Binder mutants against ADP-ribosylation factor-like protein 6

Target, from Crustacea: MGMFDRLAFFLGLKKREASVLVIGLDNSGKSTMLNHFKTEDQKTTDIVPTVGFNVEKFKTKNVGFTAFDMSGQGRYRSLWEHYYHDCQGVIFVVDSSDKLRLVVAKDELDMLLQHAEIRHRRIPILFFANKMDMRDAVSSVKVSAALGLERISDKPWHITASNAITGEGLHEGVEWLTNQIKENFGNNMNR

Starting minibinder: GRYLAVIGEAEFLIEPADDDNANVFTFSADGISGWTVPIDRVDETEERIARQYEESMRRRRARQ

In silico complex, binder last:
């Protein structure tokens, strides 16, 4: 059973697809985490190189994933912002063991939330406070405070600690995101 | 008025966001969630969350 199988089944019944962004700073554990979302009969992973910017895309049934690093360098921001259009969910991965990187992650999160393609949509955002096994890892409560998550009012959000190597925490987060995406489609389908 | 509610094993904090809306935060073993609801929908929101939480716990136990 793939981690997104319940969402994929729901989308298949509705003849719809969902696009999920998987983003965060480099070295946040994002690539290791993506391996848990792929299935045995997965499609070939497409890495779409651009000048100085890489995007990983793959699809498992009706759920499409687009993943890239938010480097904190502004010169490529317009390229990655192209992928904000039409996403139905965001997975934002942070390294909970690196306090300085949390400051940069907060800046990137703030710009994401204010972007014209994001700010007015009720897009669920799932945060993984990754590397929970590291000695210097801080709790989800402290990561939430550092990112200012309590100020997010127009989008549902969830943060959980994770270990992308073992998969710990991922099922709980994905279940939350699945329920939120299903709810958004259900509200539209009741019309 | 800010208040704390308990539904199942989860704790909920509900506080005014503005004149028409309330912020809802949940704290559980699975992590922390937040969102905003209209103030006149707070009772409905608590009931909906309790049902979703119970369904989620049933699915987790079935995986074990």
């Amino acid at each position: 059973m793939g981690m997104f199988d319940r969402l994929a089944f729901f989308l298949g019944l509705k003849k719809r697809e969902a696009s999920v962004l998987v983003i965060g700073l480099d070295n946040s554990g994002k690539s290791t985490m993506l391996n848990h979302f792929k299935t045995e009969d997965q499609k070939t992973t497409d890495i779409v190189p651009t000048v100085g910017f890489n995007v990983e895309k793959f699809k498992t049934k009706n759920v499409g994933f687009t993943a890239f690093d938010m480097s904190g360098q502004g010169r490529y921001r317009s390229l990655w912002e192209h992928y904000y259009h039409d996403c139905q969910g965001v997975i934002f991965v942070v390294d909970s063991s690196d306090k300085l990187r949390l400051v940069v992650a907060k800046d990137e999160l703030d710009m994401l939330l204010q972007h014209a393609e994001i700010r007015h949509r009720r897009i669920p955002i799932l945060f993984f406070a990754n590397k929970m096994d590291m000695r210097d890892a801080v709790s989800s409560v402290k990561v939430s405070a550092a990112l200012g998550l309590e100020r997010i009012s127009d989008k549902p959000w969830h943060i959980t600690a994770s270990n992308a190597i073992t998969g710990e925490g991922l099922h709980e987060g994905v279940e939350w995101l699945t329920n939120q995406i299903k709810e958004n489609f259900g509200n539209n389908m009741n019309r | 008025g800010r208040y704390l509610a308990v539904i199942g094993e989860a704790e909920f904090l509900i506080e005014p966001a503005d004149d028409d809306n309330a912020n809802v935060f949940t704290f559980s073993a699975d992590g922390i969630s937040g969102w905003t609801v209209p103030i006149d929908r707070v009772d409905e929101t608590e009931e909906r969350i309790a049902r979703q939480y119970e369904e989620s716990m049933r699915r987790r136990r079935a995986r074990q």

All structures and binding outcomes here are computed predictions, not laboratory measurements.

1. Problem: How should the binder mutant Ile32Asn rank against the starting design, the first incumbent? Solution: Far below it in predicted binding. The binder's Ile32 lies in strand 4, against target Val141, Trp157 and Ile159. The mutant has no reliable bound model, suggesting that a polar amide suits this hydrophobic patch poorly.

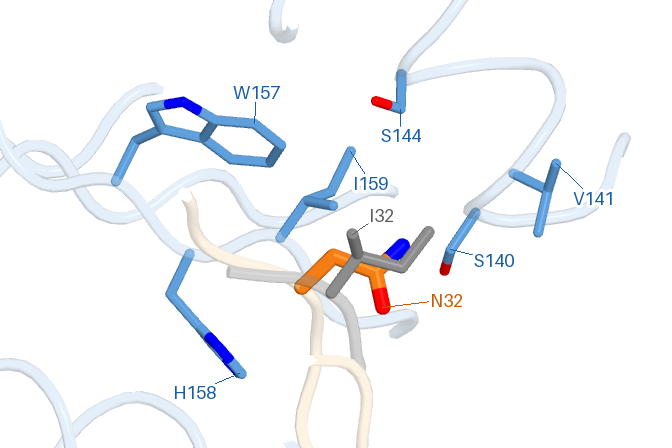
Ile32Asn overlaid on the earlier pose, with the old side chain gray, the new orange, and target residues, including Val141, Trp157 and Ile159, blue. Throughout, dashed lines are the polar contacts of just the one model drawn; the description keeps to bonds found in a majority of the models.

2. Problem: Does Asp30Leu+Gln52Arg improve recognition of the target? Solution: Yes, predicted recognition improves, and this mutant becomes the incumbent. Binder loop residue 30 still touches target Glu172 but no longer shares its negative charge. In the binder's helix, residue 52 gains a salt bridge to target Glu183, while binder Arg60 and Arg63 pair with target Glu172. Relieved repulsion and added attraction may both help; neither mutation is tested alone.

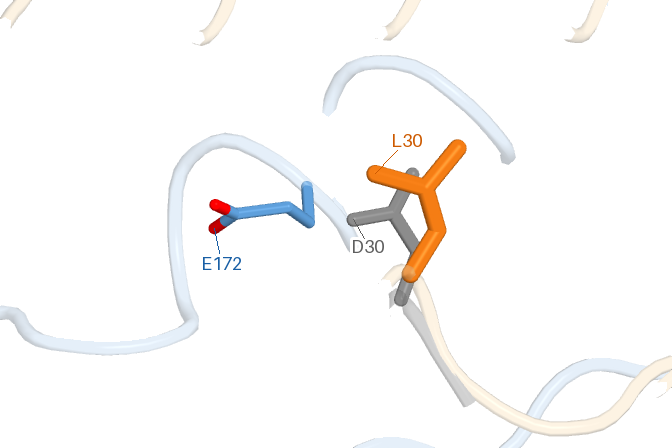
Asp30Leu beside target Glu172.

3. Problem: Does binding get worse or better with Ser56Leu+Arg63Lys? Solution: Far worse, by prediction. In the incumbent's helix, Ser56 only grazes target Glu175, whereas binder Arg63 rests on target His171 and pairs with Glu172. The mutant cannot be placed confidently. Leucine's bulk or lysine's shorter reach could be responsible.

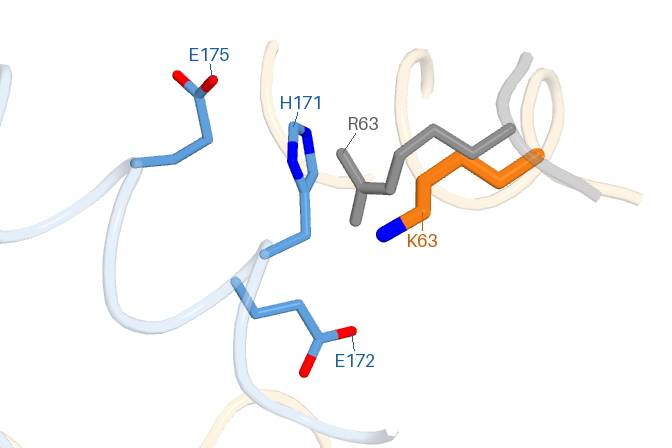
Arg63Lys near target His171, Glu172 and Glu175.

4. Problem: Is Arg41Leu+Ser56Ala expected to enhance or reduce affinity? Solution: It is expected to reduce it greatly. The binder's loop residue Arg41 has no steady target contact, and its Ser56 only a marginal one, yet no dependable complex emerges. The contacts do not explain this loss.

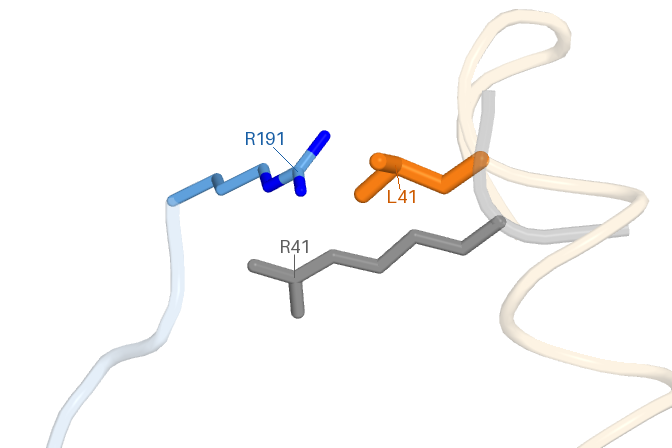
Arg41Leu with target Arg191.

5. Problem: Where should Arg63Tyr rank against the incumbent? Solution: Far below it in modelled binding, with its placement uncertain. Tyrosine might still lie against target His171, but it cannot form arginine's salt bridge to target Glu172. Positive charge therefore seems important here.

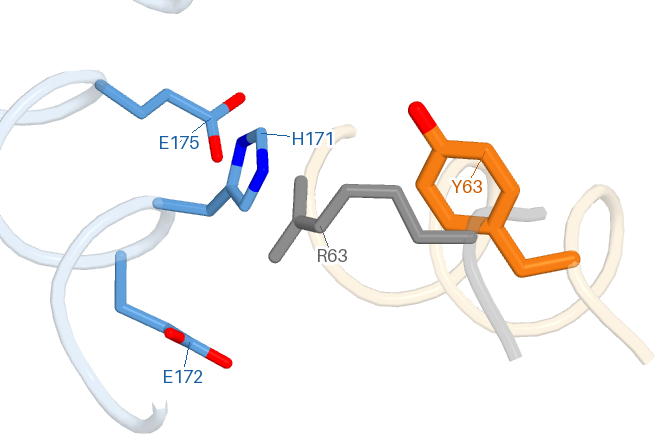
Arg63Tyr overlaid on the earlier pose near target His171, Glu172 and Glu175.

6. Problem: Does Ile32Pro+Arg41Met confer improved recognition? Solution: No, predicted recognition worsens sharply, and no convincing pose remains. Besides packing, binder Ile32 hydrogen-bonds backbone to backbone with target Ile159. Proline lacks an amide hydrogen and distorts strands, making it a plausible cause, although the mutation at binder position 41 may contribute.

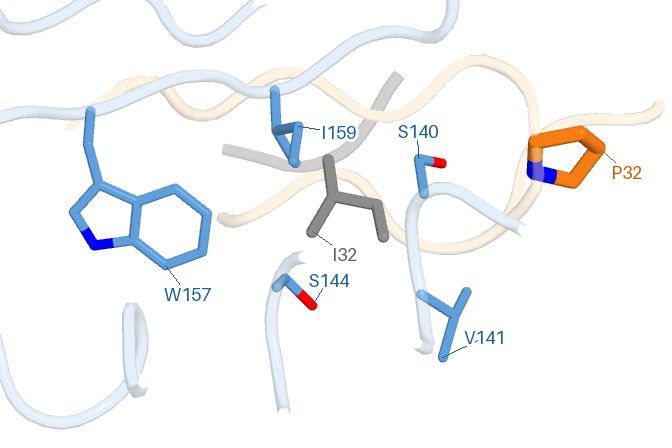
Ile32Pro overlaid on the earlier pose near target Val141, Trp157 and Ile159.

7. Problem: Is binding worse or better with Leu30Arg+Glu55Asp? Solution: Much worse, the prediction says. Binder Leu30 lies against target Glu172, and binder Glu55, in the helix, just brushes target Glu175. Arginine might seem suited to an acidic neighbour, but the mutant has no trustworthy pose, and the cause is unresolved.

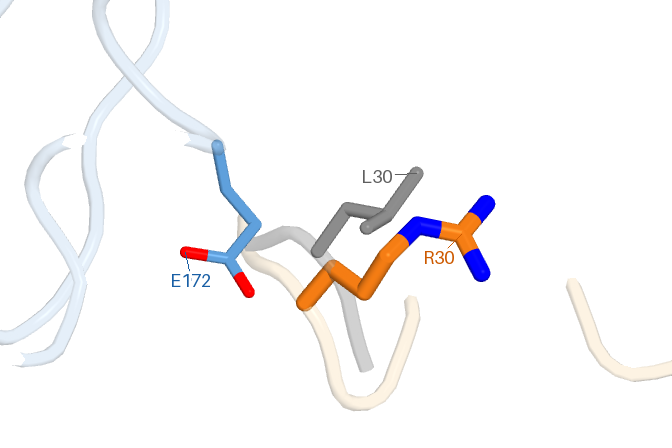
Leu30Arg beside target Glu172.

8. Problem: Should Leu30Tyr+Ser33Tyr enhance or reduce affinity? Solution: A large reduction is expected. The incumbent hydrogen-bonds to target His158 through its own Leu30 backbone and Ser33 side chain. The mutant cannot be positioned reliably, perhaps because one or both rings crowd this close approach.

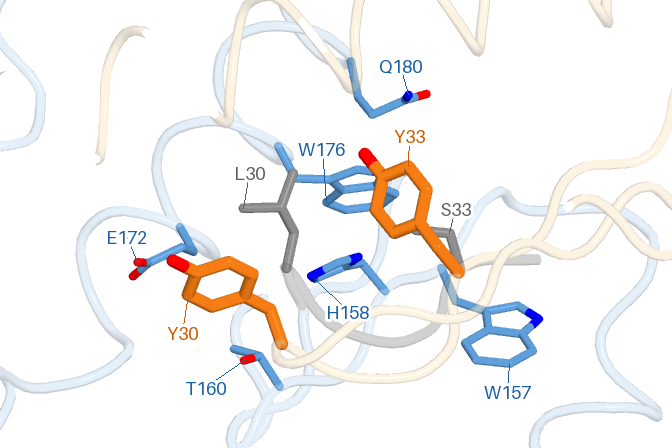
Leu30Tyr+Ser33Tyr overlaid on the earlier pose near target His158, Glu172 and Trp176.

9. Problem: How should Asn23Arg rank against the incumbent? Solution: Above it in predicted binding, so the mutation is carried forward. Asn23, in binder strand 3, makes no steady contact, whereas arginine hydrogen-bonds to the backbone of target Glu150. Its length probably brings a donor within reach of the carbonyl.

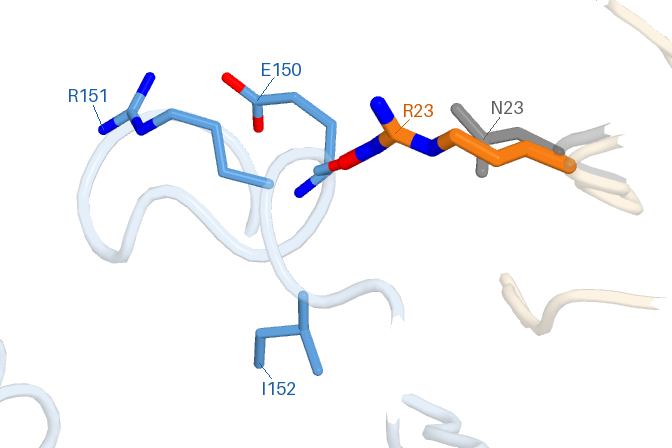
Asn23Arg near target Glu150, Arg151 and Ile152.

10. Problem: Does Trp35Gln improve recognition? Solution: Yes, predicted recognition improves greatly, giving a new incumbent. Both residues pack from binder strand 4 against target Pro156. Elsewhere, binder Arg23 gains a hydrogen bond to the target's Ile152 backbone and contact with its Ser153, and binder Ser56 hydrogen-bonds to target Glu175. Binder Ile32 and Arg59 respectively lose packing with target Ile159 and a salt bridge with target Glu175. The smaller, flexible glutamine may let the interface settle more favorably overall.

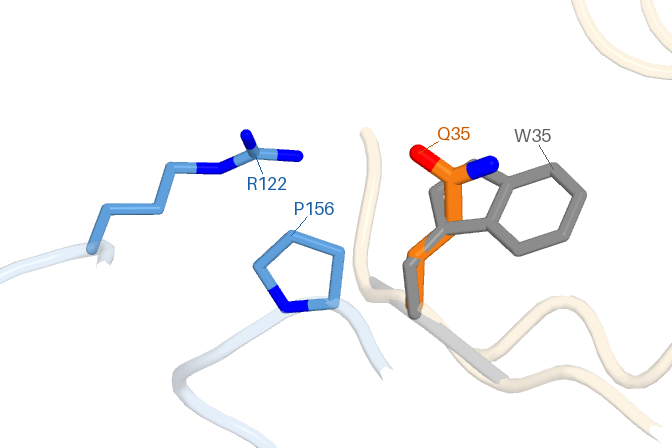
Trp35Gln with target Arg122 and Pro156.

11. Problem: Does Ser28Ala make binding worse or better? Solution: Far worse, as modelled, with no credible bound arrangement. Binder Ser28 has no steady target partner, so contacts offer no explanation. Its hydroxyl might help shape its own loop.

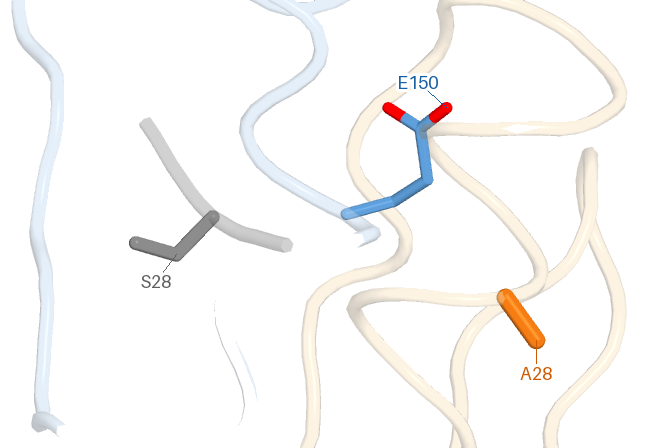
Ser28Ala overlaid on the earlier pose with target Glu150.

12. Problem: Is Arg23Met expected to be affinity-enhancing or affinity-reducing? Solution: It is expected to be strongly reducing, and its pose is uncertain. Methionine cannot donate arginine's hydrogen bonds to the target backbone at Glu150 and Ile152. That may be only part of the reason, since earlier designs dock with an asparagine that makes neither bond.

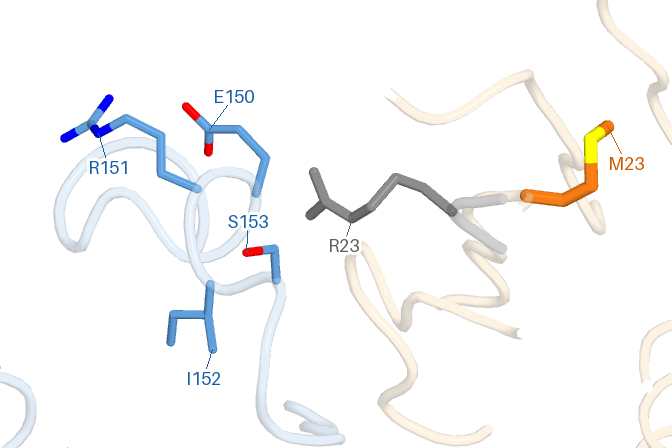
Arg23Met overlaid on the earlier pose near target Glu150, Ile152 and Ser153.

13. Problem: Where does Ser33Tyr alone rank against the incumbent? Solution: Far below it in computed binding. Binder Ser33 both touches and hydrogen-bonds to target His158, while the mutant finds no dependable placement. Tyrosine probably is too large here, and its predicted harm does not require Leu30Tyr.

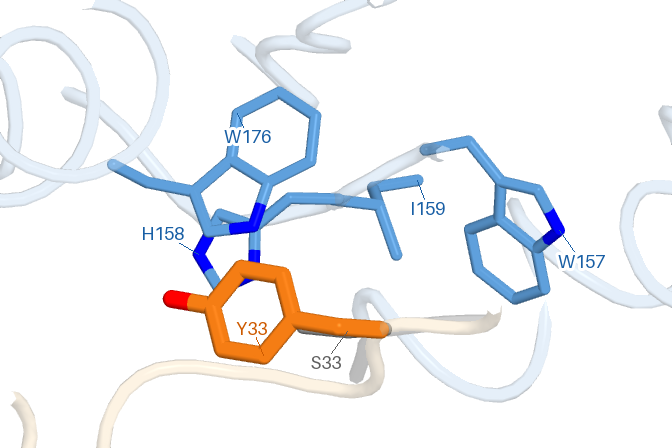
Ser33Tyr overlaid on the earlier pose near target His158 and Trp176.

14. Problem: Does Arg60Lys+Ala62Arg improve recognition? Solution: No, predicted recognition is about the same, and the incumbent stays. In the binder's helix, residue 62 remains without a steady partner, and residue 60 trades its salt bridge to target Glu172 for simple packing. Binder Arg59 regains its bridge to target Glu175, possibly compensating.

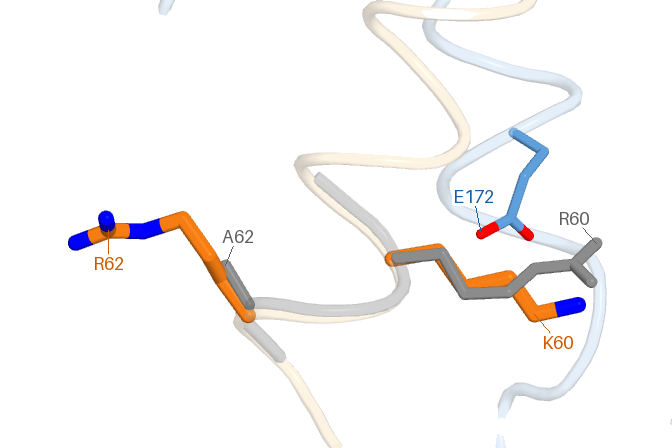
Arg60Lys+Ala62Arg with target Glu172.

15. Problem: Is binding worse or better with Arg51Asn? Solution: Most likely neither, by prediction, so the incumbent stays. Neither side chain at this binder helix position steadily contacts the target, which plausibly explains the tolerance.

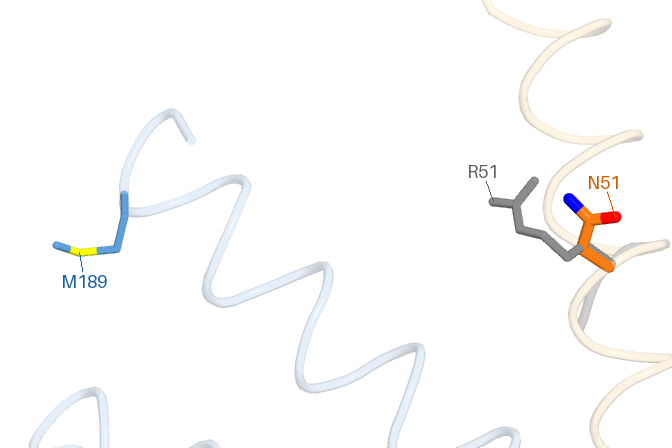
Arg51Asn with target Met189.

16. Problem: Should Arg59His enhance or reduce affinity? Solution: It is expected to do neither, and is not kept. Arg59 in the binder's helix lies against the like-charged target Arg6. Histidine instead touches and hydrogen-bonds to target Glu175. The exchange looks favorable, and the contacts do not explain the lack of gain.

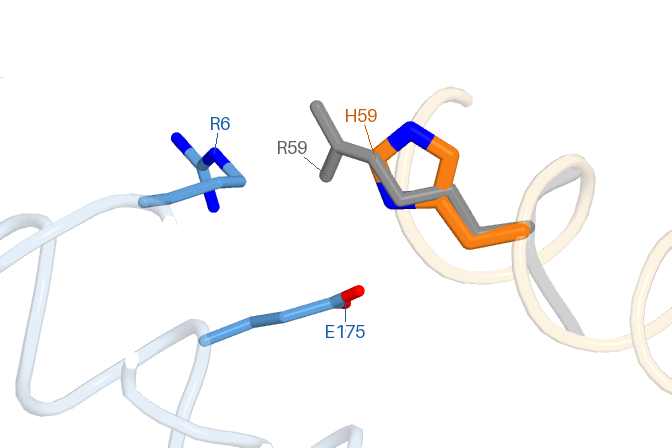
Arg59His near target Arg6 and Glu175.

17. Problem: How should Ile32Val+Arg52Glu rank against the incumbent? Solution: About level in predicted binding, so the incumbent remains. Valine, also branched and hydrophobic, preserves the backbone bonds and the packing with target Val141 and Trp157. Binder residue 52 still touches target Asn179 but loses its bridge to target Glu183, and binder Arg23 loses its bond to target Ile152. Both interactions appear dispensable in this combination.

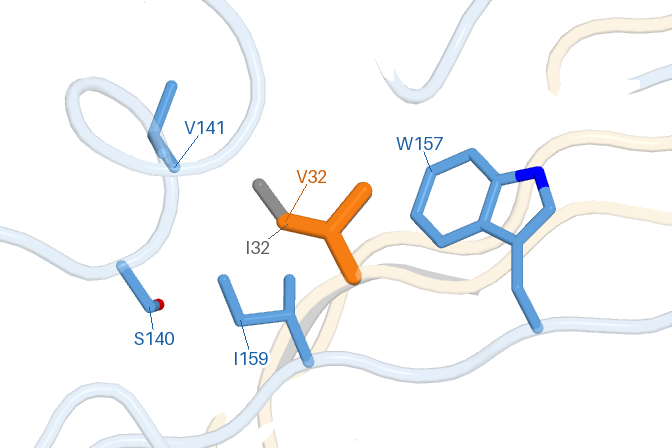
Ile32Val near target Val141, Trp157 and Ile159.

18. Problem: Does Arg59Glu confer improved recognition? Solution: No, predicted recognition worsens. Glutamate forms a salt bridge with target Arg6 but sits near the like-charged target Glu175, which loses its bridge to binder Arg63. Those costs apparently outweigh the new pairing.

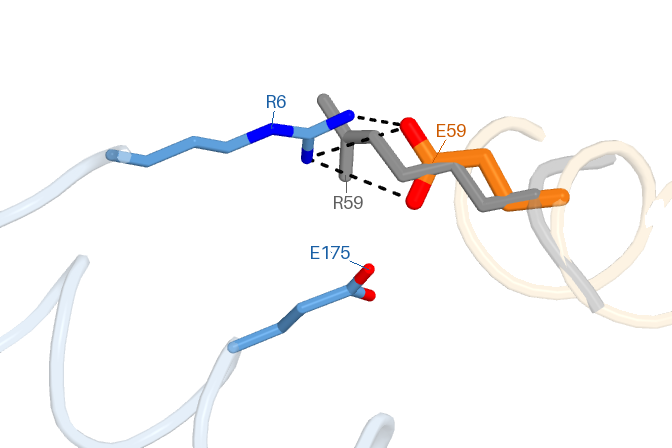
Arg59Glu near target Arg6 and Glu175.

The best design overall carries Asn23Arg+Asp30Leu+Trp35Gln+Gln52Arg. It has a confidently modelled interface and is predicted to bind far better than the start.

Its sequence: GRYLAVIGEAEFLIEPADDDNARVFTFSALGISGQTVPIDRVDETEERIARRYEESMRRRRARQ

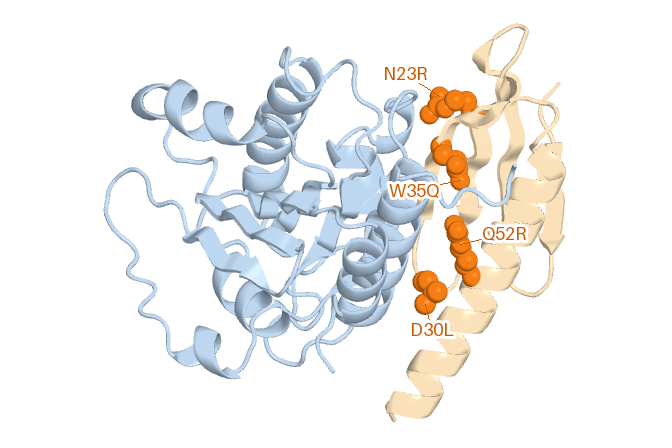
The final complex, target pale blue and binder pale orange, with the side chains of Asn23Arg+Asp30Leu+Trp35Gln+Gln52Arg as orange spheres.

The predictions favor a binder whose strand pairs, through its residues 32 and 34, with the backbone of target Ile159 and Trp157. On the binder, they favor isoleucine or valine at 32, a small serine at 33, glutamine over tryptophan at 35, and a long hydrogen-bond donor, arginine, at 23. Binder Phe25 lies against target Glu150 and Trp157, and binder Thr36 bonds to target Ser153, though neither is varied.

Facing the target's acidic helix (Glu172, Glu175 and Glu183), the favored binder offers uncharged Leu30, hydrogen-bonding Ser56, and arginines at 48, 52, 60 and 63. Of the last three, 63 appears least replaceable.

The predictions argue against asparagine and probably proline at binder position 32, tyrosine at 33 or 63, methionine at 23 and glutamate at 59. They also favor keeping binder Ser28: a residue without target contacts is not necessarily free to change.